Designing a nanobody against a VapC ribonuclease

An exposed protein surface rich in leucine and proline poses a chemical problem: a binder must cover greasy side chains without stranding the polar backbone between them. The target here, a VapC toxin family PIN domain ribonuclease from Synechococcus sp. HK01-R, presented such a surface, mostly in loops, with a few charged residues nearby.

Target sequence: MCPAPDGLLGVTPLAIGDLILVEVMQGFRHDRDGATARHLFRSLPLLPMLDGSNAWKAADNYRQLRRRGITVRKTIDGIIATACIEANLPLLFSDRDFQPYVEHLGLVAA

Starting nanobody: EVQLVESGGGLVQAGGSLRLSCVASGIAKKSPFWAWYRQPPGNERDWVATIGTRATNLADSVKGRFTVSRDNAKNTLYLQMNSLEPEDTATYYCWDFTRLIWGQGTLVTVSS

In silico complex, binder last:
């Protein structure tokens, strides 16, 4: 399921972040399966999460979690979470690695 | 309160250009993600472009022809549309992902 900036009123369009697209698409083993996902995602707004303006904040967020004894294993998760935090966008996730961002840094789970 | 007002639409010949503006009143200049959408007559609203603080993404159908930009000092989002085709005829809307609001729309008609 694509992550989306959610409106509480249900009128907010679904969107996918560029880094999330990379993570999803790189997981397909067969090009025809990736082509199906590409078709699905083409109609969604593509949010540029890979944006240098968030780099400093992503590093700061990593350091804040480290002070709490939490090691962020993937830099990409921090960039995704930080983009959503700074934009006040809920993130739809199943990966438990995002939970510390919810608990400590203001990420809103969808 | 934040309102978004689109302008710059009109009638243009195929191959022509238009520049749309979306002006946000209030404190919206800090919104990290904005988008342009369009709604062709009788059809659903389609995504056109997204802009973050600096980075942009465009729908495949408009890549190479449209560009999106922003001027934070003026609280304004722009869509530069070049090489317009009749298929670009639509009402164009801006969207603020942070405040979850739409503009009123500006009509673009491209004649063949």
């Amino acid at each position: 399921m694509c992550p989306a900036p959610d409106g509480l009123l249900g009128v907010t369009p679904l969107a996918i972040g560029d880094l999330i697209l990379v993570e999803v698409m790189q997981g397909f083993r067969h090009d025809r399966d990736g082509a199906t996902a590409r078709h699905l995602f083409r109609s969604l707004p593509l949010l540029p999460m890979l944006d240098g303006s968030n780099a400093w904040k992503a590093a700061d967020n990593y350091r804040q979690l480290r002070r709490r004894g939490i090691t962020v294993r993937k830099t990409i998760d921090g960039i995704i979470a930080t983009a959503c935090i700074e934009a006040n966008l809920p993130l739809l996730f199943s990966d438990r690695d995002f939970q510390p961002y919810v608990e400590h840094l203001g990420l809103v789970a969808a | 309160e934040v309102q978004l007002v689109e302008s710059g639409g009109g009638l243009v010949q195929a191959g022509g250009s238009l520049r749309l503006s979306c002006v946000a009143s209030g404190i919206a200049k800090k919104s990290p993600f904005w988008a342009w959408y369009r709604q062709p007559p009788g059809n659903e609203r389609d995504w056109v472009a997204t802009i973050g603080t600096r980075a942009t993404n465009l729908a495949d159908s408009v890549k190479g022809r449209f560009t999106v930009s922003r001027d934070n000092a003026k609280n304004t989002l722009y869509l530069q549309m070049n090489s317009l085709e009749p298929e670009d005829t639509a009402t164009y809307y801006c969207w603020d992902f942070t405040r979850l609001i739409w503009g009123q729309g500006t009509l673009v008609t491209v004649s063949s």

All structures and outcomes below were model predictions, untested by experiment. Residues were numbered sequentially along each chain, not by an antibody scheme. Every replacement was made in the nanobody, starting from the best design so far, called the working design.

1. F33N and N57S replaced Phe33 in CDR1, which lay against target Leu47, Pro48, Ala87 and Leu89, and Asn57 in CDR2, which hydrogen-bonded to the target's Leu46 backbone. For this variant, predicted affinity declined. No reliable complex emerged, perhaps because a small amide could not cover the ring's hydrophobic patch, although Ser57 may have contributed.

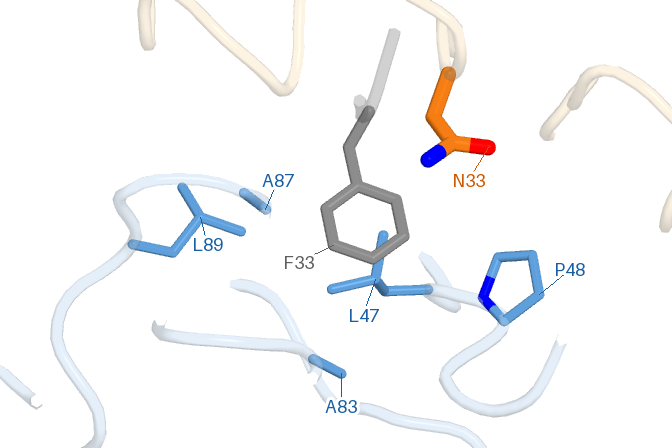
F33N near target Leu47, Pro48, Ala87 and Leu89, with the old side chain gray, the new one orange and target residues blue. The close-ups each come from a single predicted structure, whose polar contacts are dashed; the text counts only contacts that most of the models share.

2. G52Y in CDR2 and T98N in CDR3 replaced residues that only grazed the target, at Pro48 and Asp51 and at Ala87 and Asn88, respectively. The pair strengthened the predicted association and entered the working design. Tyr52 covered target Leu47, Pro48 and Ala87, while Asn98 hydrogen-bonded to the Ala87 backbone. Either addition could have explained the gain.

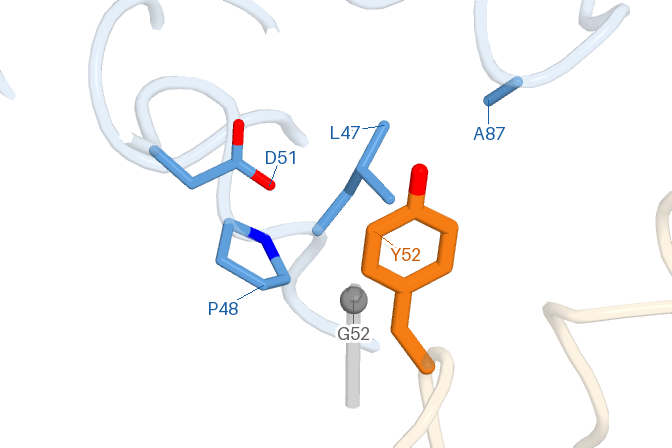
G52Y beside target Leu47, Pro48, Asp51 and Ala87.

3. Y52L and F97Y altered that tyrosine and CDR3's Phe97, which rested on target Pro13, Leu14, Ala15 and Pro45. Predicted binding was severely impaired, and the model could not place the nanobody with confidence. Leucine may have covered too little, or the added hydroxyl may have suited Phe97's nonpolar surroundings poorly.

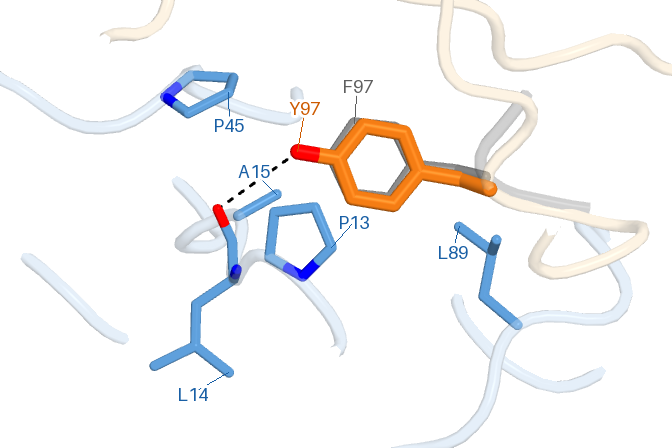
F97Y among target Pro13, Leu14, Ala15, Pro45 and Leu89.

4. Y52R, N98Q and L100I changed the ring over target Pro48, the amide bonded to target Ala87, and a CDR3 leucine that brushed target Leu8. Together they seemed to diminish predicted affinity greatly, leaving no trustworthy pose. A charge on nonpolar ground and an overlong amide were both plausible causes.

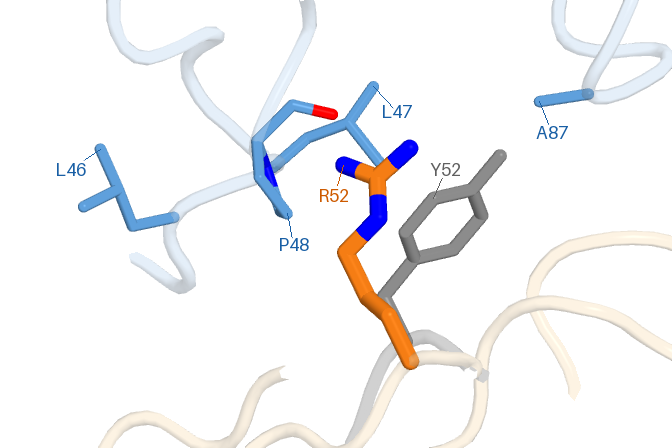
Y52R, laid onto the earlier design's pose, near target Leu46, Leu47, Pro48 and Ala87.

5. K29T replaced a CDR1 lysine with no stable contact, and N57Y replaced the asparagine lying against target Leu46. Computed affinity fell sharply, and the binding arrangement became uncertain. Both smaller and larger residues at 57 had now accompanied losses, hinting that asparagine fitted there, though neither was tried alone.

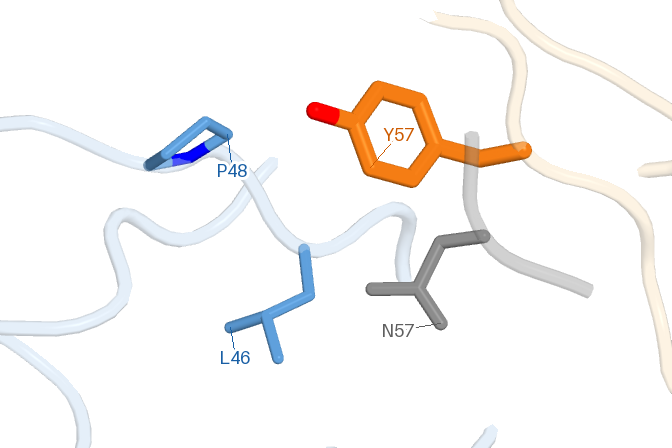
N57Y beside target Leu46 and Pro48.

6. F97W and N98D enlarged the ring near target Pro13 and charged the residue bonded to the target's Ala87 backbone. They greatly weakened the modelled association, and no convincing complex formed. Tryptophan may have been too bulky, and aspartate's side chain cannot donate a hydrogen bond as asparagine's can.

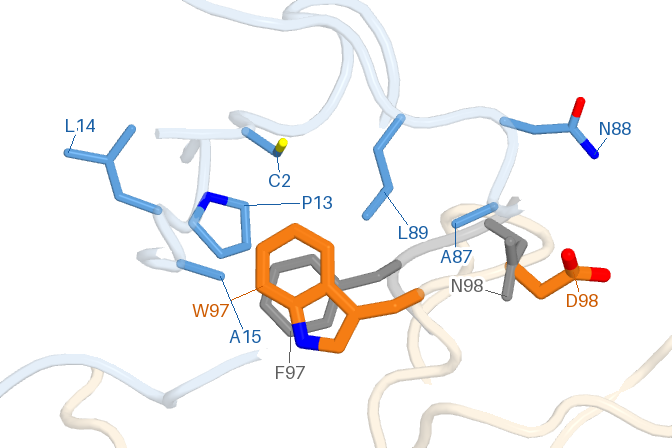
F97W and N98D near target Pro13, Leu14, Ala15, Ala87 and Asn88.

7. A55Y in CDR2 and L100R in CDR3 replaced residues in marginal contact with target Pro48 and Leu8, respectively. Predicted binding improved, and both joined the working design. Tyr55 settled against Pro48, whereas Arg100 only skimmed target Pro90. Aromatic rings pair well with proline, making the tyrosine a plausible, though unproven, source of the gain.

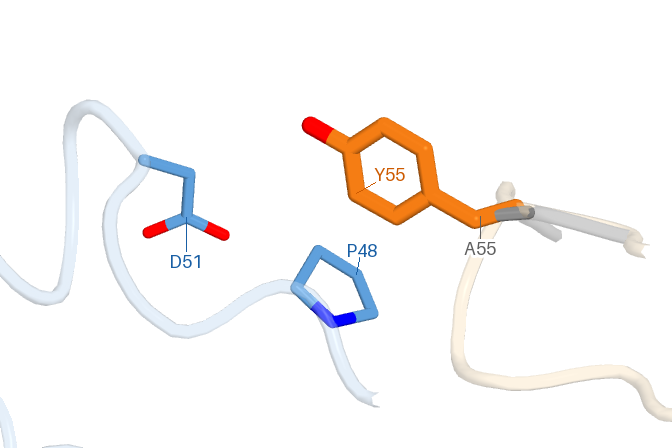
A55Y beside target Pro48 and Asp51.

8. F33I and Y52N removed two rings: Phe33, by then on target Ala15, Leu47 and Leu89, and Tyr52, on target Leu47, Pro48 and Ala87. The pair seemed to cut predicted affinity drastically. The nanobody shifted, with Ile33 retaining only Leu47 and Asn52 only Pro48. New hydrogen bonds to the target's Leu50 and Asn88 backbone apparently could not repay the lost packing.

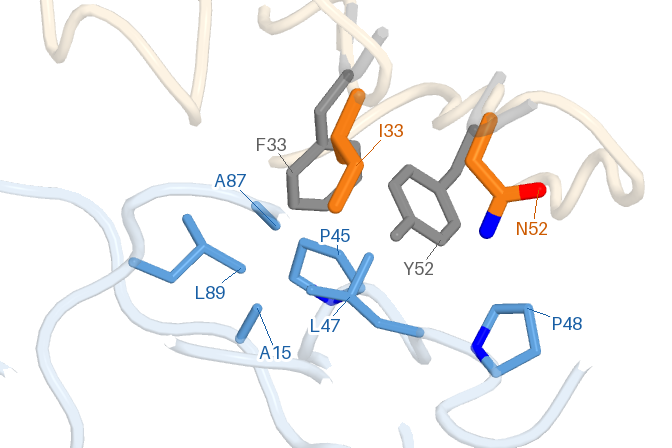
F33I and Y52N near target Ala15, Leu47, Pro48, Ala87 and Leu89.

9. P32N and F33N put amides in place of a CDR1 proline that grazed target Ala87 and the ring covering target Leu47 and Leu89. Expected affinity dropped steeply, with no dependable pose. As in design 1, lost hydrophobic cover was a likely cause, and removing proline may also have loosened the loop.

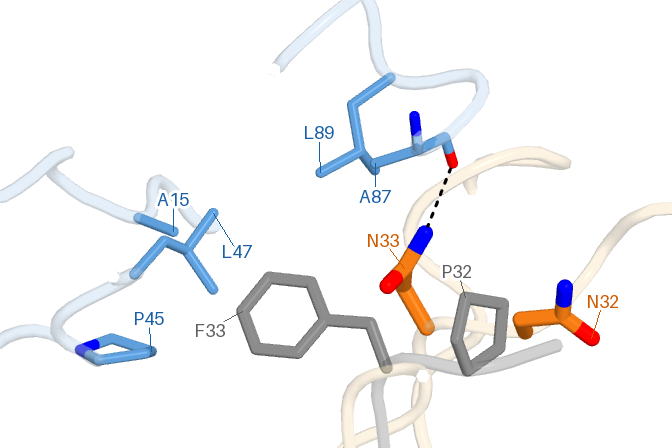
P32N and F33N near target Ala15, Leu47, Ala87 and Leu89.

10. W95Q and F97Y changed two CDR3 rings that shared target Pro13, with Phe97 also reaching Leu14, Ala15 and Pro45. They weakened the predicted association. Both new residues met Pro13, but Tyr97 lost the other three contacts, again suggesting that this nonpolar spot suited phenylalanine better.

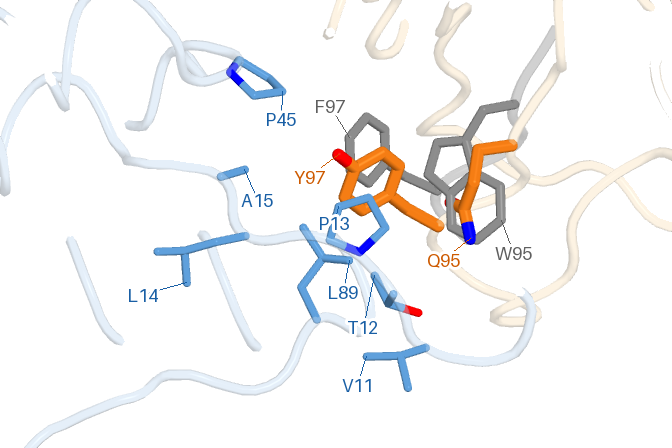
W95Q and F97Y near target Thr12, Pro13, Leu14, Ala15 and Pro45.

11. F33W and R100Y replaced the ring on target Ala15, Leu47 and Leu89 and the arginine at the edge of target Pro90. Modelled binding was impaired. Yet Trp33 kept those contacts, and Tyr100 spread over target Leu8, Asn88, Leu89 and Pro90, hydrogen-bonding to the Asn88 backbone. Nanobody Tyr52 and Phe97 lost touch with target Ala87 and Leu14, respectively, but the contacts did not clearly explain the decline.

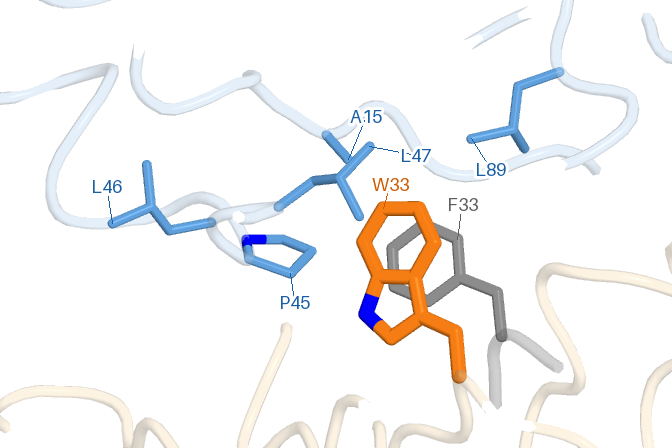
F33W among target Ala15, Pro45, Leu47 and Leu89.

12. F33S shrank the same ring, while T50F enlarged a CDR2 threonine resting on target Pro45. The combination appeared to diminish computed affinity. Ser33 touched only target Leu89, and Phe50 met Pro45 and Leu47. The pose moved, trading the salt bridge between nanobody Asp60 and target Arg42 for one between nanobody Arg54 and target Asp51. A ring at 50 apparently could not substitute for one at 33.

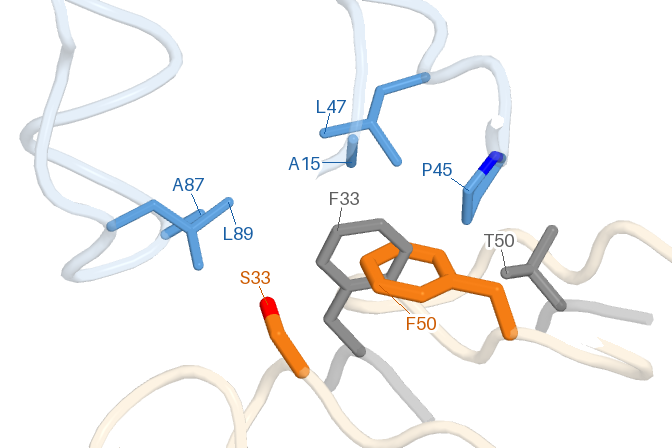
F33S and T50F near target Ala15, Pro45, Leu47 and Leu89.

13. F33T, Y52L and N98T removed both rings bordering target Leu47 and the amide bonded to target Ala87. Predicted affinity plunged, and the model found no credible placement. The loss probably reflected reduced hydrophobic cover, though the three effects could not be separated.

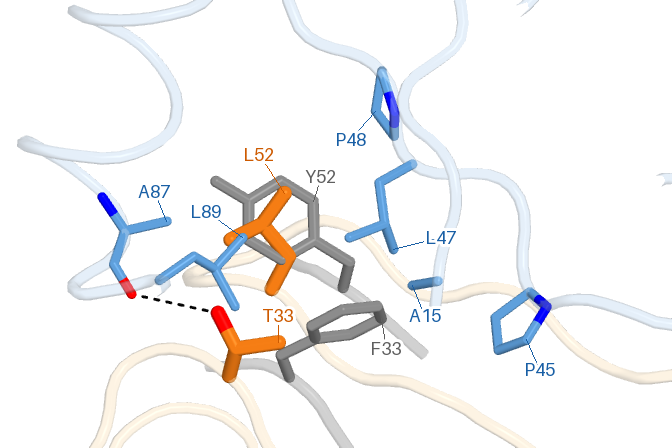
F33T and Y52L near target Leu47, Pro48, Ala87 and Leu89.

14. P32V and Y52N replaced the proline near target Ala87 and the tyrosine spanning Leu47, Pro48 and Ala87. They weakened the predicted association. Val32 made no lasting contact and Asn52 scarcely reached Leu47, consistent with a benefit from a broad ring at 52.

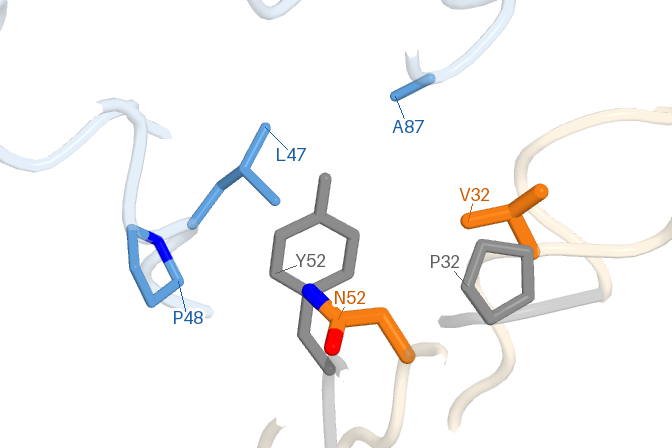
P32V and Y52N near target Leu47, Pro48 and Ala87.

15. S31Y, F33Y and T50L changed a CDR1 serine without steady contacts, the ring on target Ala15, Leu47 and Leu89, and the threonine on target Pro45. Predicted binding improved greatly, and all three entered the working design. Tyr33 covered target Leu47, Pro48, Ala87 and Leu89 and hydrogen-bonded to the Pro48 backbone, while Leu50 met Leu47. Nanobody Tyr52 left Leu47 and Ala87 but hydrogen-bonded to target Asp51, and Asn98 bonded to the target's Asn88 backbone. Combining packing with satisfied polar groups probably helped, although no replacement was isolated and Tyr31 still lacked a steady contact.

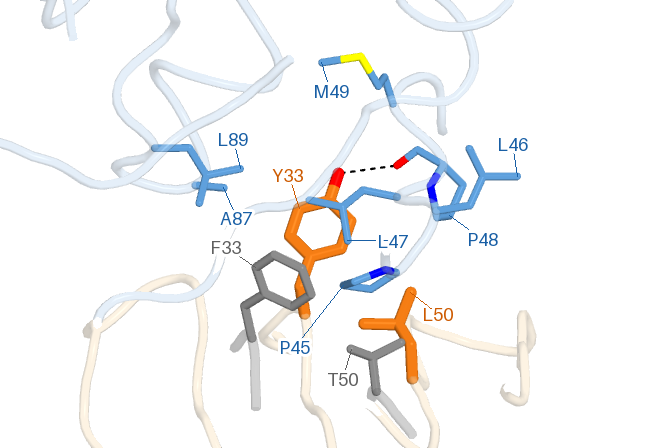
F33Y and T50L near target Pro45, Leu47, Pro48, Ala87 and Leu89.

16. T53G and T56A trimmed two CDR2 threonines that had no persistent target contact. They seemed to leave predicted affinity intact and were not kept. Neither new residue engaged the target, which probably explained the indifference, although nanobody Tyr55 gained a hydrogen bond to the target's Leu46 backbone.

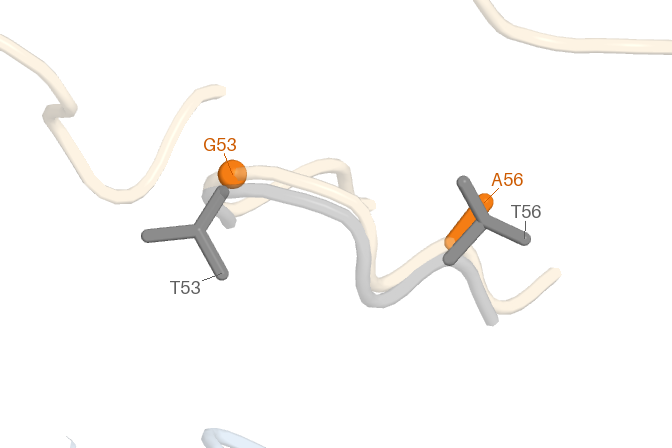
T53G and T56A, with no target residue close enough to be drawn.

17. L50V shortened the leucine on target Leu47, and N98W replaced the asparagine touching target Ala87 and bonded to the Asn88 backbone. For this variant, computed affinity declined. Val50 and Trp98 preserved those contacts, and Trp98 added packing against Asn88, while nanobody Arg100 lost target Pro5. The contacts offered no clear explanation.

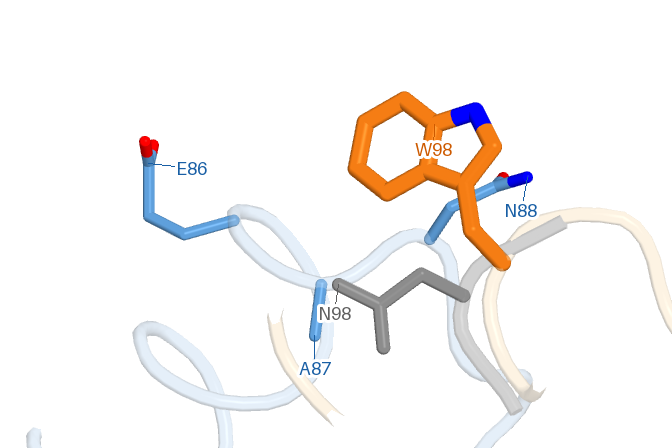
N98W beside target Glu86, Ala87 and Asn88.

Design 15 was the best overall, with a confidently modelled interface and predicted binding far stronger than at the start. It carried S31Y, F33Y, T50L, G52Y, A55Y, T98N and L100R.

Final nanobody: EVQLVESGGGLVQAGGSLRLSCVASGIAKKYPYWAWYRQPPGNERDWVALIYTRYTNLADSVKGRFTVSRDNAKNTLYLQMNSLEPEDTATYYCWDFNRRIWGQGTLVTVSS

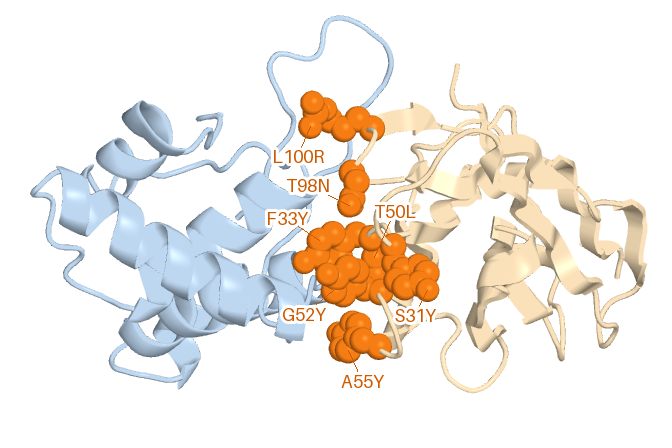
The final complex, with the target pale blue, the nanobody pale orange and side chains differing from the start as orange spheres.

The predictions favored aromatic cover over the target's Leu47 and Pro48: tyrosines at nanobody positions 33, 52 and 55, with leucine at 50. Tyr33 and Tyr52 also supplied hydrogen bonds, to the target's Pro48 backbone and Asp51. Around target Pro13, Ala15 and Pro45, they favored keeping the nanobody's Trp95 and Phe97, supported by framework Tyr37, Trp47 and Trp102. At the polar margins, nanobody Asn98 and Arg100 bonded to the target's Asn88 backbone, and Asp60 paired with target Arg42.

The predictions disfavored designs with nonaromatic replacements at 33 or 52, tyrosine or tryptophan at 97, or changes to Asn57 or Asn98, though each came with other replacements. Bulk alone was no guide, since tryptophan at 33 or 98 accompanied predicted losses even with its contacts intact. The favored binder laid well-fitted rings over the target's leucines and prolines and gave the neighboring backbone hydrogen-bond partners.